Interface edits in a minibinder against a YCII-related protein

A methionine on a helix of the target marks the site, at one end of a largely nonpolar surface that runs between that helix and neighboring strands. The target is a YCII-related domain-containing protein from a Chloroflexota bacterium, and the binder is a helical protein of 94 residues. Every structure and binding outcome here comes from computation, with nothing measured.

Target sequence: MLFMITQVHTPETCPKDEGGADTLIDKNAQGLTVKGRWGAWPQHIIWYLVEVNSPDAIQKFLDPGMSRCTSTVTPVAESPIKR

Starting binder sequence: SKEAEEADFTAKRINFTNKLAELLKMKNPGEVENHIKNLMKEVEKYFTKEQIKILKKDLEKLQKKFEKKLKENPQLKKAFEEAKKQLKELIKKQ

A model of the two together, with the target as the first chain:
């Protein structure tokens, strides 16, 4: 299953000079593969495209940042166009 | 499809947990009350009775995870108990 994660922090909780974006996620979460990461630092937004084989993997991935940012998960799909 | 429904519930379930965790960062009682109100409107609109039972278990896990912080902040502890009470009421309504 493929999901887009949108993670929003505030200027007060910004990880920029405190170990970076990685402090807001568990990089070692099993059953989850990060396929891409994007950031809009002036807006304090980080996006992750993740592929998971277990629903619990997403929550484990987000647990470290739970009290510092707001995370939103959206189911996504690849373009279905096939030729 | 069944796969699309599973992905949808997975996302909604995690979003509920993370929106509920926003209470940990709130200082204003009116903000807390509105947040719980809006969250419960979403729960009532988008979740089945059986799914709401799962959300209540997720809330209880969150309470355990932050037990020390809740013990040190009675207002925050009360907010989580109120959210749990409203989930129980939604389960009874369905």
């Amino acid at each position: 299953m493929l999901f887009m994660i949108t993670q929003v922090h505030t200027p007060e909780t910004c990880p920029k000079d405190e170990g970076g974006a990685d402090t807001l996620i568990d990089k070692n979460a099993q059953g989850l593969t990060v396929k891409g990461r994007w950031g809009a630092w002036p807006q304090h937004i980080i996006w992750y495209l993740v592929e998971v084989n277990s629903p619990d993997a997403i929550q484990k991935f987000l647990d470290p940042g739970m009290s510092r940012c707001t995370s939103t998960v959206t189911p996504v799909a690849e373009s279905p166009i096939k030729r | 499809s069944k796969e699309a429904e599973e992905a949808d519930f997975t996302a909604k379930r995690i979003n509920f947990t993370n929106k509920l965790a926003e209470l940990l960062k709130m200082k204003n009682p009116g903000e807390v009350e509105n947040h719980i109100k809006n969250l419960m409107k979403e729960v009532e609109k988008y979740f089945t009775k059986e799914q709401i039972k799962i959300l209540k278990k997720d809330l209880e896990k969150l309470q355990k995870k932050f037990e020390k912080k809740l013990k040190e902040n009675p207002q925050l502890k009360k907010a989580f108990e109120e959210a749990k009470k409203q989930l129980k009421e939604l389960i009874k309504k369905q």

That methionine is target Met66. The binder's first helix lies across the site, from target Phe3 and Pro75, past Ile58, Gln59 and Val73, to Met66, Ser67 and Thr70. Its third helix reaches target Asp63 and Met66. Each design is made from, and compared with, the best so far, called the incumbent. Edited residues always belong to the binder, and the residues they contact to the target.

The first design changes isoleucine 14 to methionine, threonine 17 to isoleucine and asparagine 18 to phenylalanine. Ile14 rests on target Ile58, Gln59 and Val73, while Thr17 touches Gln59 and Asn18 hydrogen bonds to it. Predicted binding is stronger, and this design becomes the incumbent. Met14 and Ile17 keep their predecessors' partners, and Phe18 trades the hydrogen bond for packing against target Leu62, Met66 and Ser71. Covering this mostly nonpolar patch plausibly helps, though no edit is tested alone. Binder Lys65 also gains a salt bridge to target Asp63.

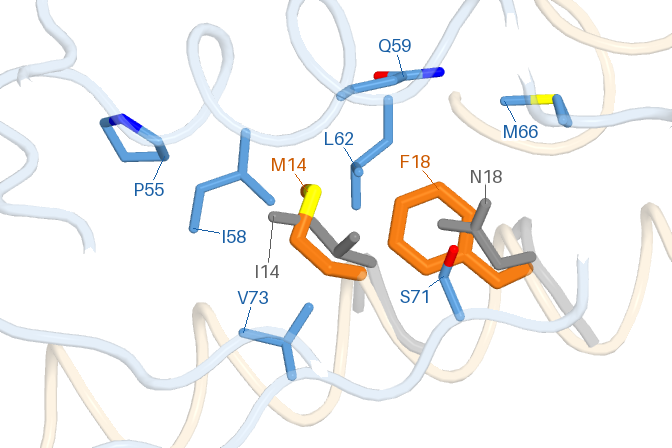
Isoleucine 14 to methionine and asparagine 18 to phenylalanine near target Ile58, Gln59, Leu62, Met66 and Val73, with old side chains gray, new ones orange and target residues blue. Only one of the repeated predictions is pictured each time, with dashes for its possible hydrogen bonds; a bond that most other predictions lack is treated as absent in the text.

The next edits are arginine 13 to lysine, glutamate 22 to leucine and lysine 65 to asparagine. Arg13 and Lys65 form salt bridges with target Asp56 and Asp63, and Glu22 hydrogen bonds to Thr70. The combination is computed to be strongly unfavorable. All these polar links disappear, as does the bond from binder Lys25 to the backbone of target Cys69, and their joint loss probably explains the result.

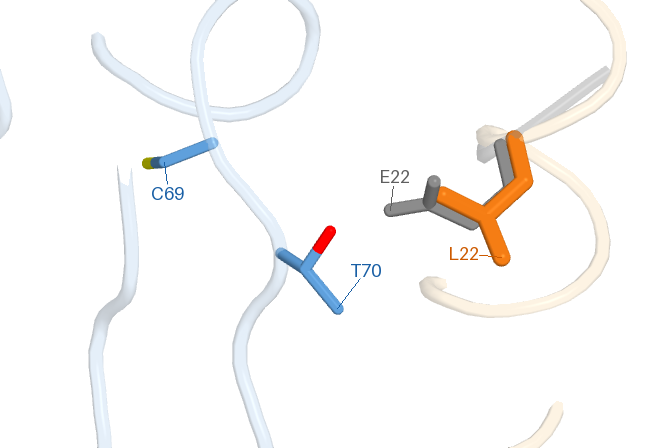
Glutamate 22 to leucine beside target Cys69 and Thr70.

Another design takes alanine 7 to phenylalanine, methionine 14 to serine and lysine 25 to aspartate. Ala7 sits against target Met1 and Phe3, Met14 covers Ile58, Gln59 and Val73, and Lys25 touches Ser67 and bonds to the Cys69 backbone. Predicted binding is much weaker, and the binder cannot be placed reliably. Crowding at position 7, lost packing at 14 and a lost hydrogen bond donor at 25 are all possible causes.

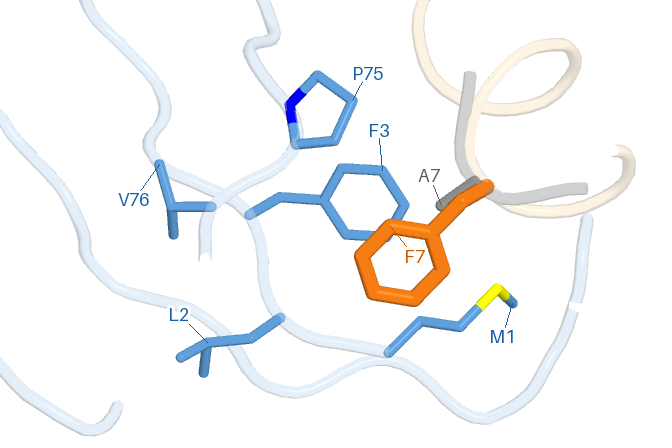
Alanine 7 to phenylalanine near target Met1, Phe3 and Pro75.

Alanine 7 to asparagine is then combined with alanine 11 to phenylalanine and leucine 62 to threonine. Between them, the alanines contact target Met1, Phe3, Val73 and Pro75, and binder Leu62 lies on target Met66. The set is computed to be highly unfavorable. No dependable binding arrangement emerges, perhaps because larger side chains do not fit where the helix runs close to the target.

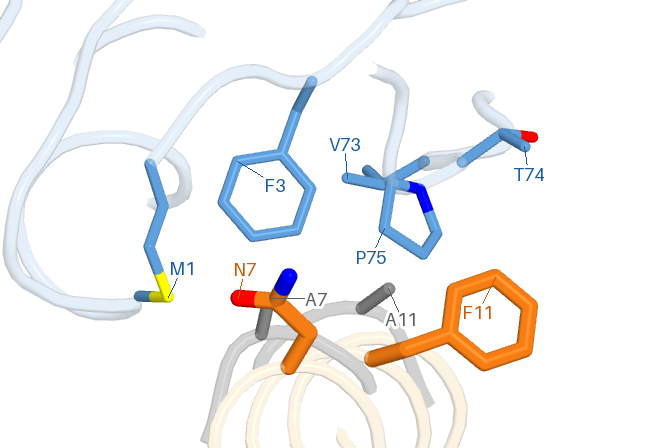
Alanine 11 to phenylalanine and alanine 7 to asparagine near target Phe3, Val73 and Pro75.

The following design changes asparagine 15 to histidine, glutamate 22 to leucine and leucine 62 to histidine. Asn15 touches target Thr72 and Val73 and bonds to the Val73 backbone, Glu22 bonds to Thr70, and binder Leu62 meets target Met66. Predicted binding is far weaker. His15 preserves the backbone bond, but Leu22 leaves Thr70 and His62 only grazes the target. As in the earlier design with Leu22, binder Lys25 loses its bond to target Cys69, suggesting that the carboxylate helps organize this corner.

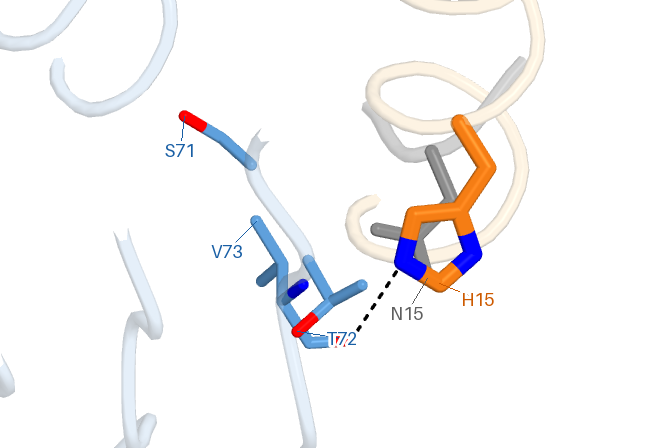
Asparagine 15 to histidine beside target Ser71, Thr72 and Val73.

Next come asparagine 15 to glycine, glutamate 22 to arginine and phenylalanine 66 to leucine, at positions that engage target Val73, Thr70 and Met66, respectively. These edits are computed to be unfavorable. Gly15 and binder Leu66 make no lasting contact, and Arg22 merely brushes Thr70. Glycine has no side chain to offer the strand and tends to destabilize helices, while leucine may lack the ring's reach.

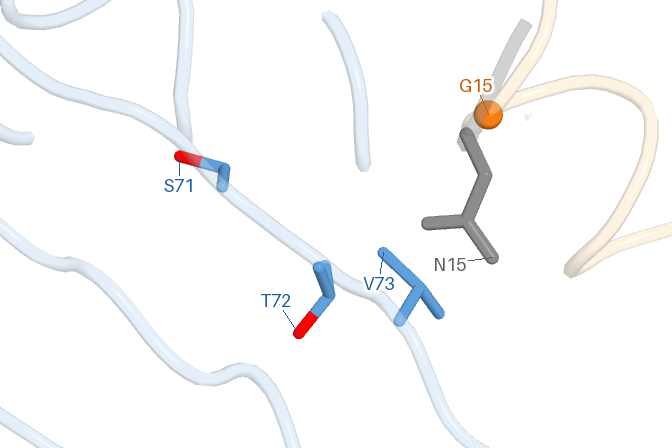
Asparagine 15 to glycine beside target Ser71, Thr72 and Val73.

A further design carries alanine 7 to lysine, threonine 10 to proline and asparagine 15 to glutamine. Ala7 touches target Met1 and Phe3, Thr10 touches Phe3 and Pro55, and Asn15 holds the Val73 backbone. Predicted binding is much weaker, with the binder's position left uncertain. Proline may disrupt the contact helix, although the longer side chains at 7 and 15 could also contribute.

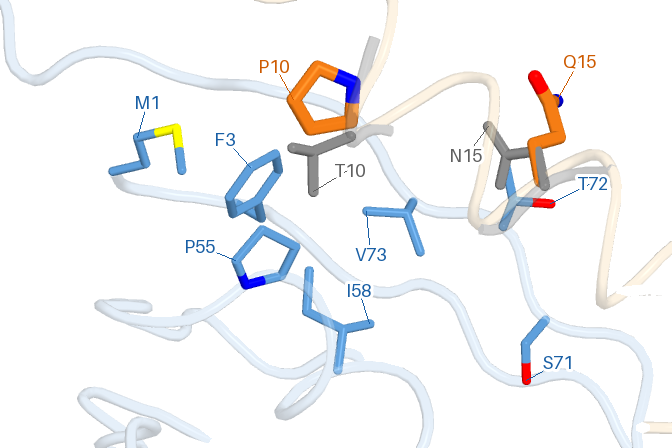
Asparagine 15 to glutamine and threonine 10 to proline, laid onto the earlier design's pose near target Phe3, Pro55, Thr72 and Val73.

Glutamate 6 to phenylalanine, arginine 13 to histidine and lysine 25 to valine replace residues that contact target Met1, pair with Asp56 and bond to the Cys69 backbone, respectively. Predicted binding is weaker than the incumbent's. Phe6 adds contact with target Pro55 and Val25 touches Arg68, but the salt bridge and backbone bond vanish, along with the bond from binder Glu22 to target Thr70. The added packing apparently does not make up for these losses.

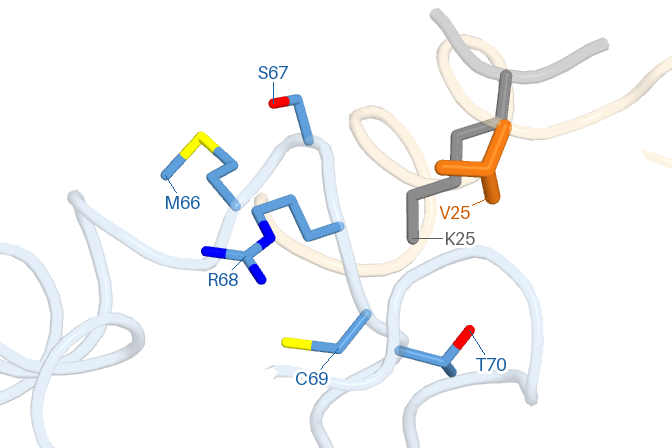
Lysine 25 to valine beside target Met66 through Thr70.

The next design changes asparagine 15 to aspartate, isoleucine 17 to tyrosine and phenylalanine 18 to leucine. Asn15 bonds to target Val73, Ile17 touches Gln59, and Phe18 covers Leu62, Met66 and Ser71. The result is computed to be unfavorable. Leu18 keeps the ring's partners and Tyr17 gains a hydrogen bond to target Asp63, yet Asp15 loses its hold and binder Ala11 leaves target Phe3 and Val73. Unlike asparagine, aspartate cannot normally donate a side-chain hydrogen bond, which may loosen the helix from the strand.

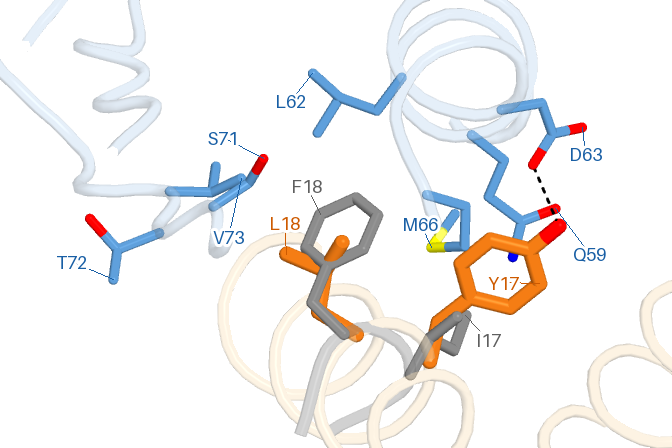
Phenylalanine 18 to leucine and isoleucine 17 to tyrosine near target Gln59, Leu62, Asp63 and Met66.

Phenylalanine 18 to leucine is also paired with alanine 21 to isoleucine, where both old residues touch target Met66. Predicted binding is essentially unchanged, and the incumbent stays. Leu18 retains target Leu62 and Ser71 but not Met66, which Ile21 still contacts. This patch seems to accept different combinations of hydrophobic side chains. Binder Arg13 loses its salt bridge here, so that link may be dispensable.

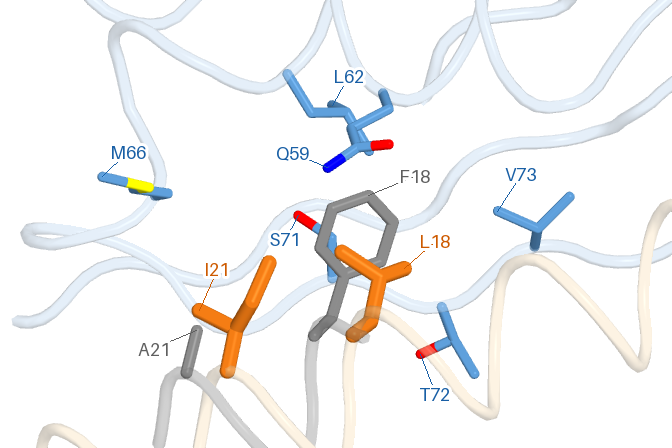
Phenylalanine 18 to leucine and alanine 21 to isoleucine near target Leu62, Met66 and Ser71.

Asparagine 15 to aspartate and lysine 25 to leucine alter the residues bonded to the backbones of target Val73 and Cys69. The pair is computed to be strongly unfavorable. Asp15 again has no stable partner, Leu25 only skims the target, and binder Glu22 loses its bond to target Thr70. The helix probably suffers from being released at both anchoring points.

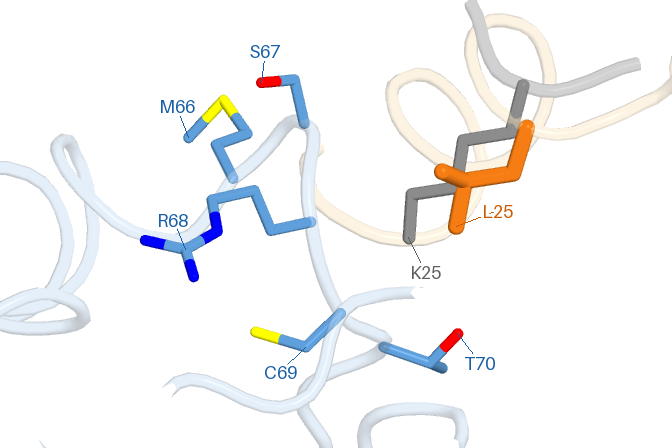
Lysine 25 to leucine beside target Ser67, Cys69 and Thr70.

Alanine 21 to isoleucine, at target Met66, is next combined with lysine 25 to glutamate, at Ser67 and Cys69. Predicted binding is weaker. Ile21 keeps its contact, whereas Glu25 just grazes Ser67. Since Ile21 was tolerated earlier, glutamate is the likelier cause. The end of a helix, as here on the target, typically exposes carbonyl oxygens that suit a positive donor better than a carboxylate.

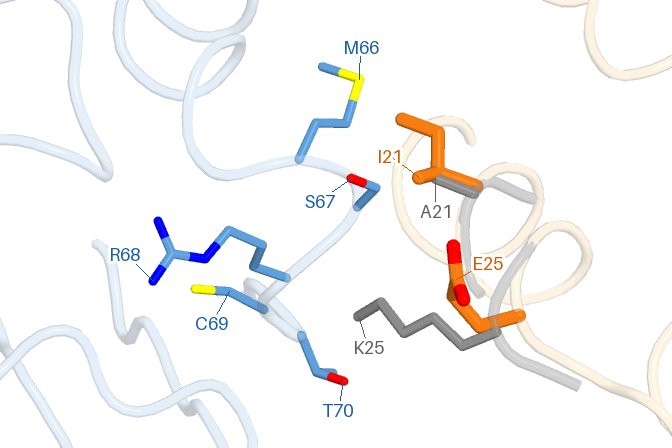
Lysine 25 to glutamate and alanine 21 to isoleucine beside target Met66 through Thr70.

Another design introduces alanine 7 to arginine, threonine 10 to asparagine and lysine 25 to proline. The first two positions share target Phe3, and the third bonds to Cys69. Predicted binding is far weaker, and no trustworthy complex is obtained. Polar groups on a nonpolar patch and a proline within the helix could each be responsible.

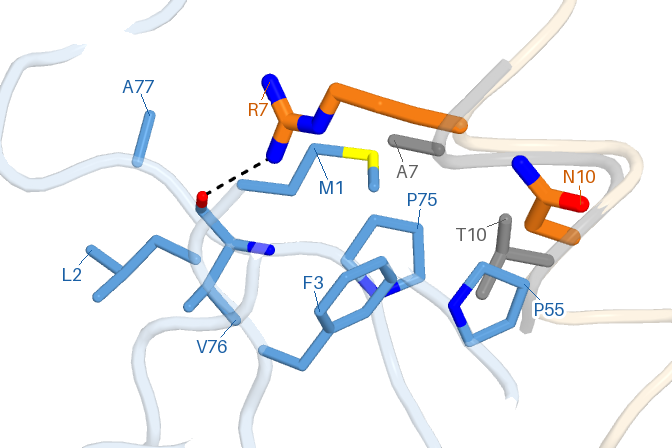
Alanine 7 to arginine and threonine 10 to asparagine near target Met1, Phe3, Pro55 and Pro75.

Glutamate 22 to aspartate and lysine 25 to arginine follow. Glu22 bonds to target Thr70, while Lys25 touches Ser67 and bonds to the Cys69 backbone. The edits are computed to be favorable, and both pass into a new incumbent. Asp22 rests on Thr70, and Arg25 hydrogen bonds to Thr70 and the backbones of Met66 and Cys69 while lying along Ser67, Arg68 and Cys69. A guanidinium group can donate to several acceptors at once, which may explain the gain, though aspartate's share is unresolved.

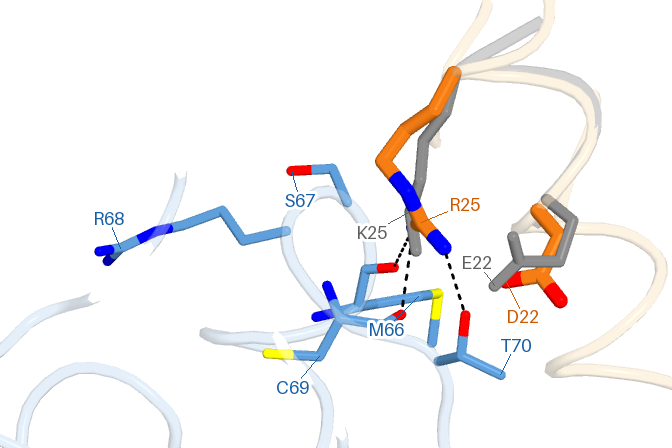
Lysine 25 to arginine and glutamate 22 to aspartate beside target Met66 through Thr70.

Alanine 7 to glutamate and phenylalanine 66 to methionine affect contacts with target Met1 and Phe3 and with target Met66, respectively. Against the incumbent, predicted binding is weaker. Glu7 keeps the same partners, while the binder's new methionine finds no steady one. Either a charge against nonpolar residues or the missing ring could account for this.

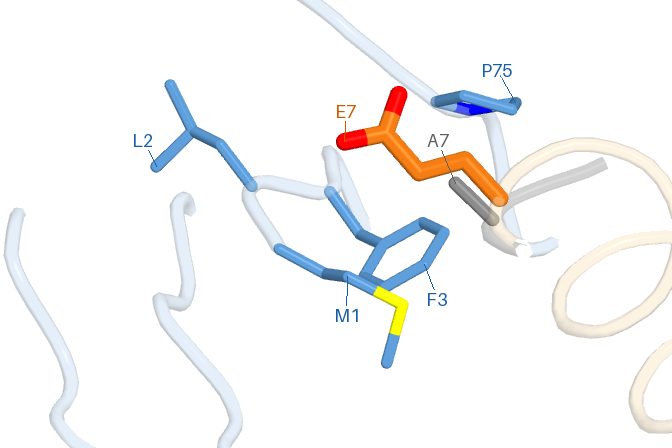
Alanine 7 to glutamate near target Met1, Phe3 and Pro75.

The next design changes arginine 13 to tryptophan, valine 32 to isoleucine and lysine 84 to glutamate. By now Arg13 only brushes target Asp56, and the other two have no consistent target contact. Predicted binding is stronger, and all three edits are carried forward. Trp13 lies against target Pro55, which binder Met14 now also reaches, and binder Leu24 meets target Ser67. Aromatic rings pack well on proline, making tryptophan a plausible contributor. Ile32 and Glu84 remain off the interface, so contacts cannot reveal their role.

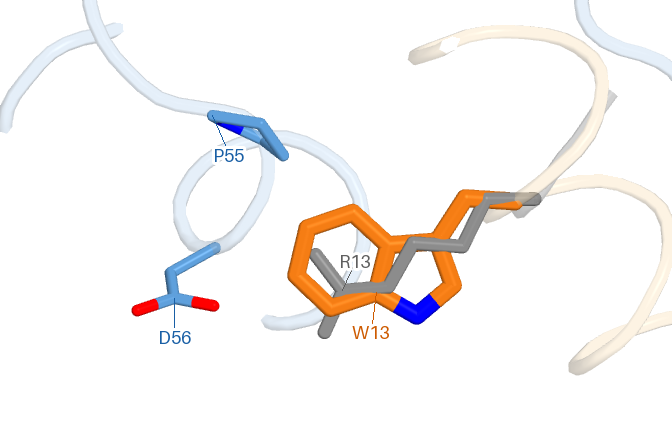
Arginine 13 to tryptophan beside target Pro55 and Asp56.

Threonine 10 to isoleucine comes with lysine 12 to arginine and lysine 53 to glutamate. Only Thr10 has steady target contacts, with Phe3 and Pro55. This set is computed to be favorable and yields the new incumbent. Ile10 keeps both partners and adds target Met1, which binder Glu3 now touches too. Exchanging a hydroxyl for hydrocarbon probably suits this nonpolar patch, although indirect effects of Arg12 and Glu53, still without target partners, cannot be excluded.

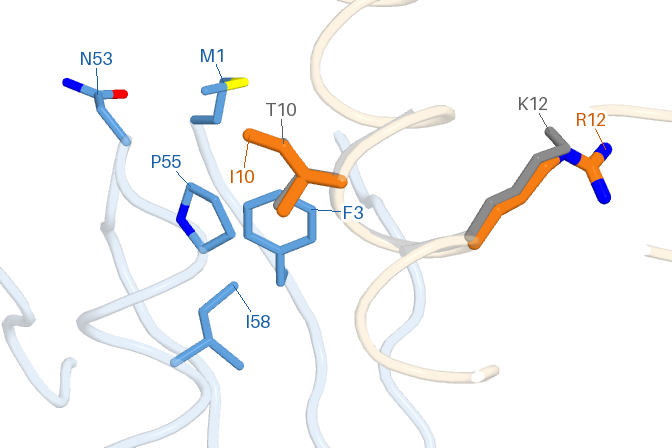
Threonine 10 to isoleucine and lysine 12 to arginine, with target Met1, Phe3, Pro55 and Ile58.

Leucine 24 to methionine, arginine 25 to glutamate and phenylalanine 66 to leucine are then made together. Leu24 touches target Ser67, Arg25 bonds to Met66, Cys69 and Thr70, and Phe66 covers Met66 and Ser67. Predicted binding is much weaker. Met24 and Glu25 scarcely reach Ser67, binder Leu66 disengages, and binder Asp22 and Leu62 lose their partners too. This end of the interface appears to unravel, consistent with a need for a positive donor at 25 and a ring at 66.

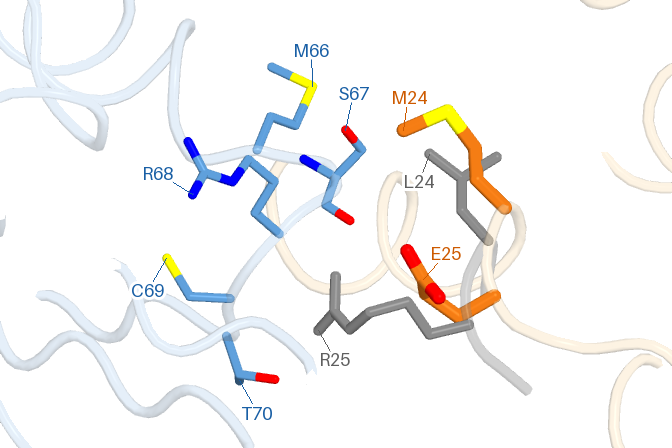
Arginine 25 to glutamate and leucine 24 to methionine beside target Met66 through Thr70.

A further design changes glutamate 3 to isoleucine, alanine 7 to phenylalanine and methionine 14 to leucine. Glu3 touches target Met1, Ala7 touches Met1, Phe3 and Pro75, and Met14 spans Pro55, Ile58, Gln59 and Val73. The edits are computed to be highly unfavorable. Ile3 loses contact, Phe7 keeps only Met1, and Leu14 keeps only Ile58 and Val73. The ring may prop the helix away, and leucine may cover less than the flexible methionine.

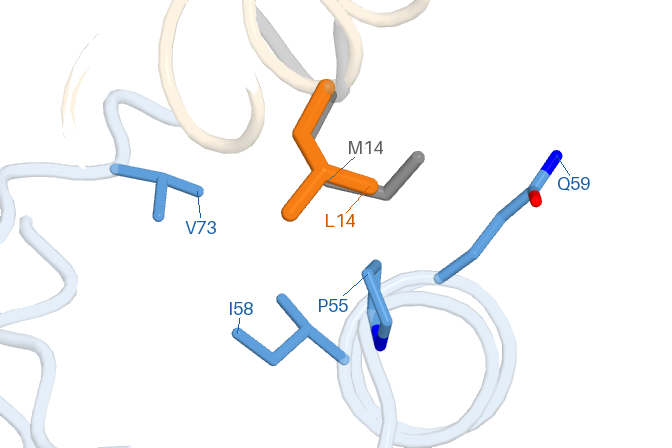
Methionine 14 to leucine near target Pro55, Ile58, Gln59 and Val73.

The best design overall is the incumbent that introduced Ile10. Its predicted binding is much stronger than that of the starting binder, and its interface is modelled with confidence. It carries Ile10, Arg12, Trp13, Met14, Ile17, Phe18, Asp22, Arg25, Ile32, Glu53 and Glu84.

Best binder sequence: SKEAEEADFIARWMNFIFKLADLLRMKNPGEIENHIKNLMKEVEKYFTKEQIEILKKDLEKLQKKFEKKLKENPQLKKAFEEAEKQLKELIKKQ

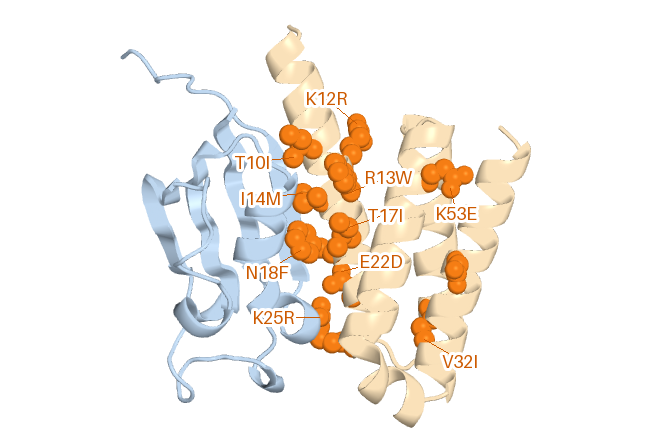
The whole final complex, with the target pale blue, the binder pale orange and side chains that differ from the start as orange spheres.

The predictions favor a binder helix with a nonpolar face held by well-placed hydrogen bonds. Small Ala7 and Ala11 sit close to the target strands, while Ile10, Trp13 and Met14 cover the surface around target Phe3, Pro55 and Ile58. Position 18 suits a hydrophobic residue against target Leu62 and Met66, either phenylalanine or, alongside Ile21, leucine. Binder Leu62 and Phe66 also pack on target Met66.

Among polar contacts, the predictions favor binder Asn15 at the backbone of target Val73, a carboxylate at position 22 beside target Thr70, and arginine at 25 facing the target Met66 and Cys69 backbones. Binder Lys65 pairs with target Asp63. They disfavor larger residues at 7 and 11, proline in the contact helix, replacing Asn15, acidic or aliphatic residues at 25, and removing the ring at 66. Because the edits always come in groups, these preferences remain inferences, firmest where a pattern recurs across designs.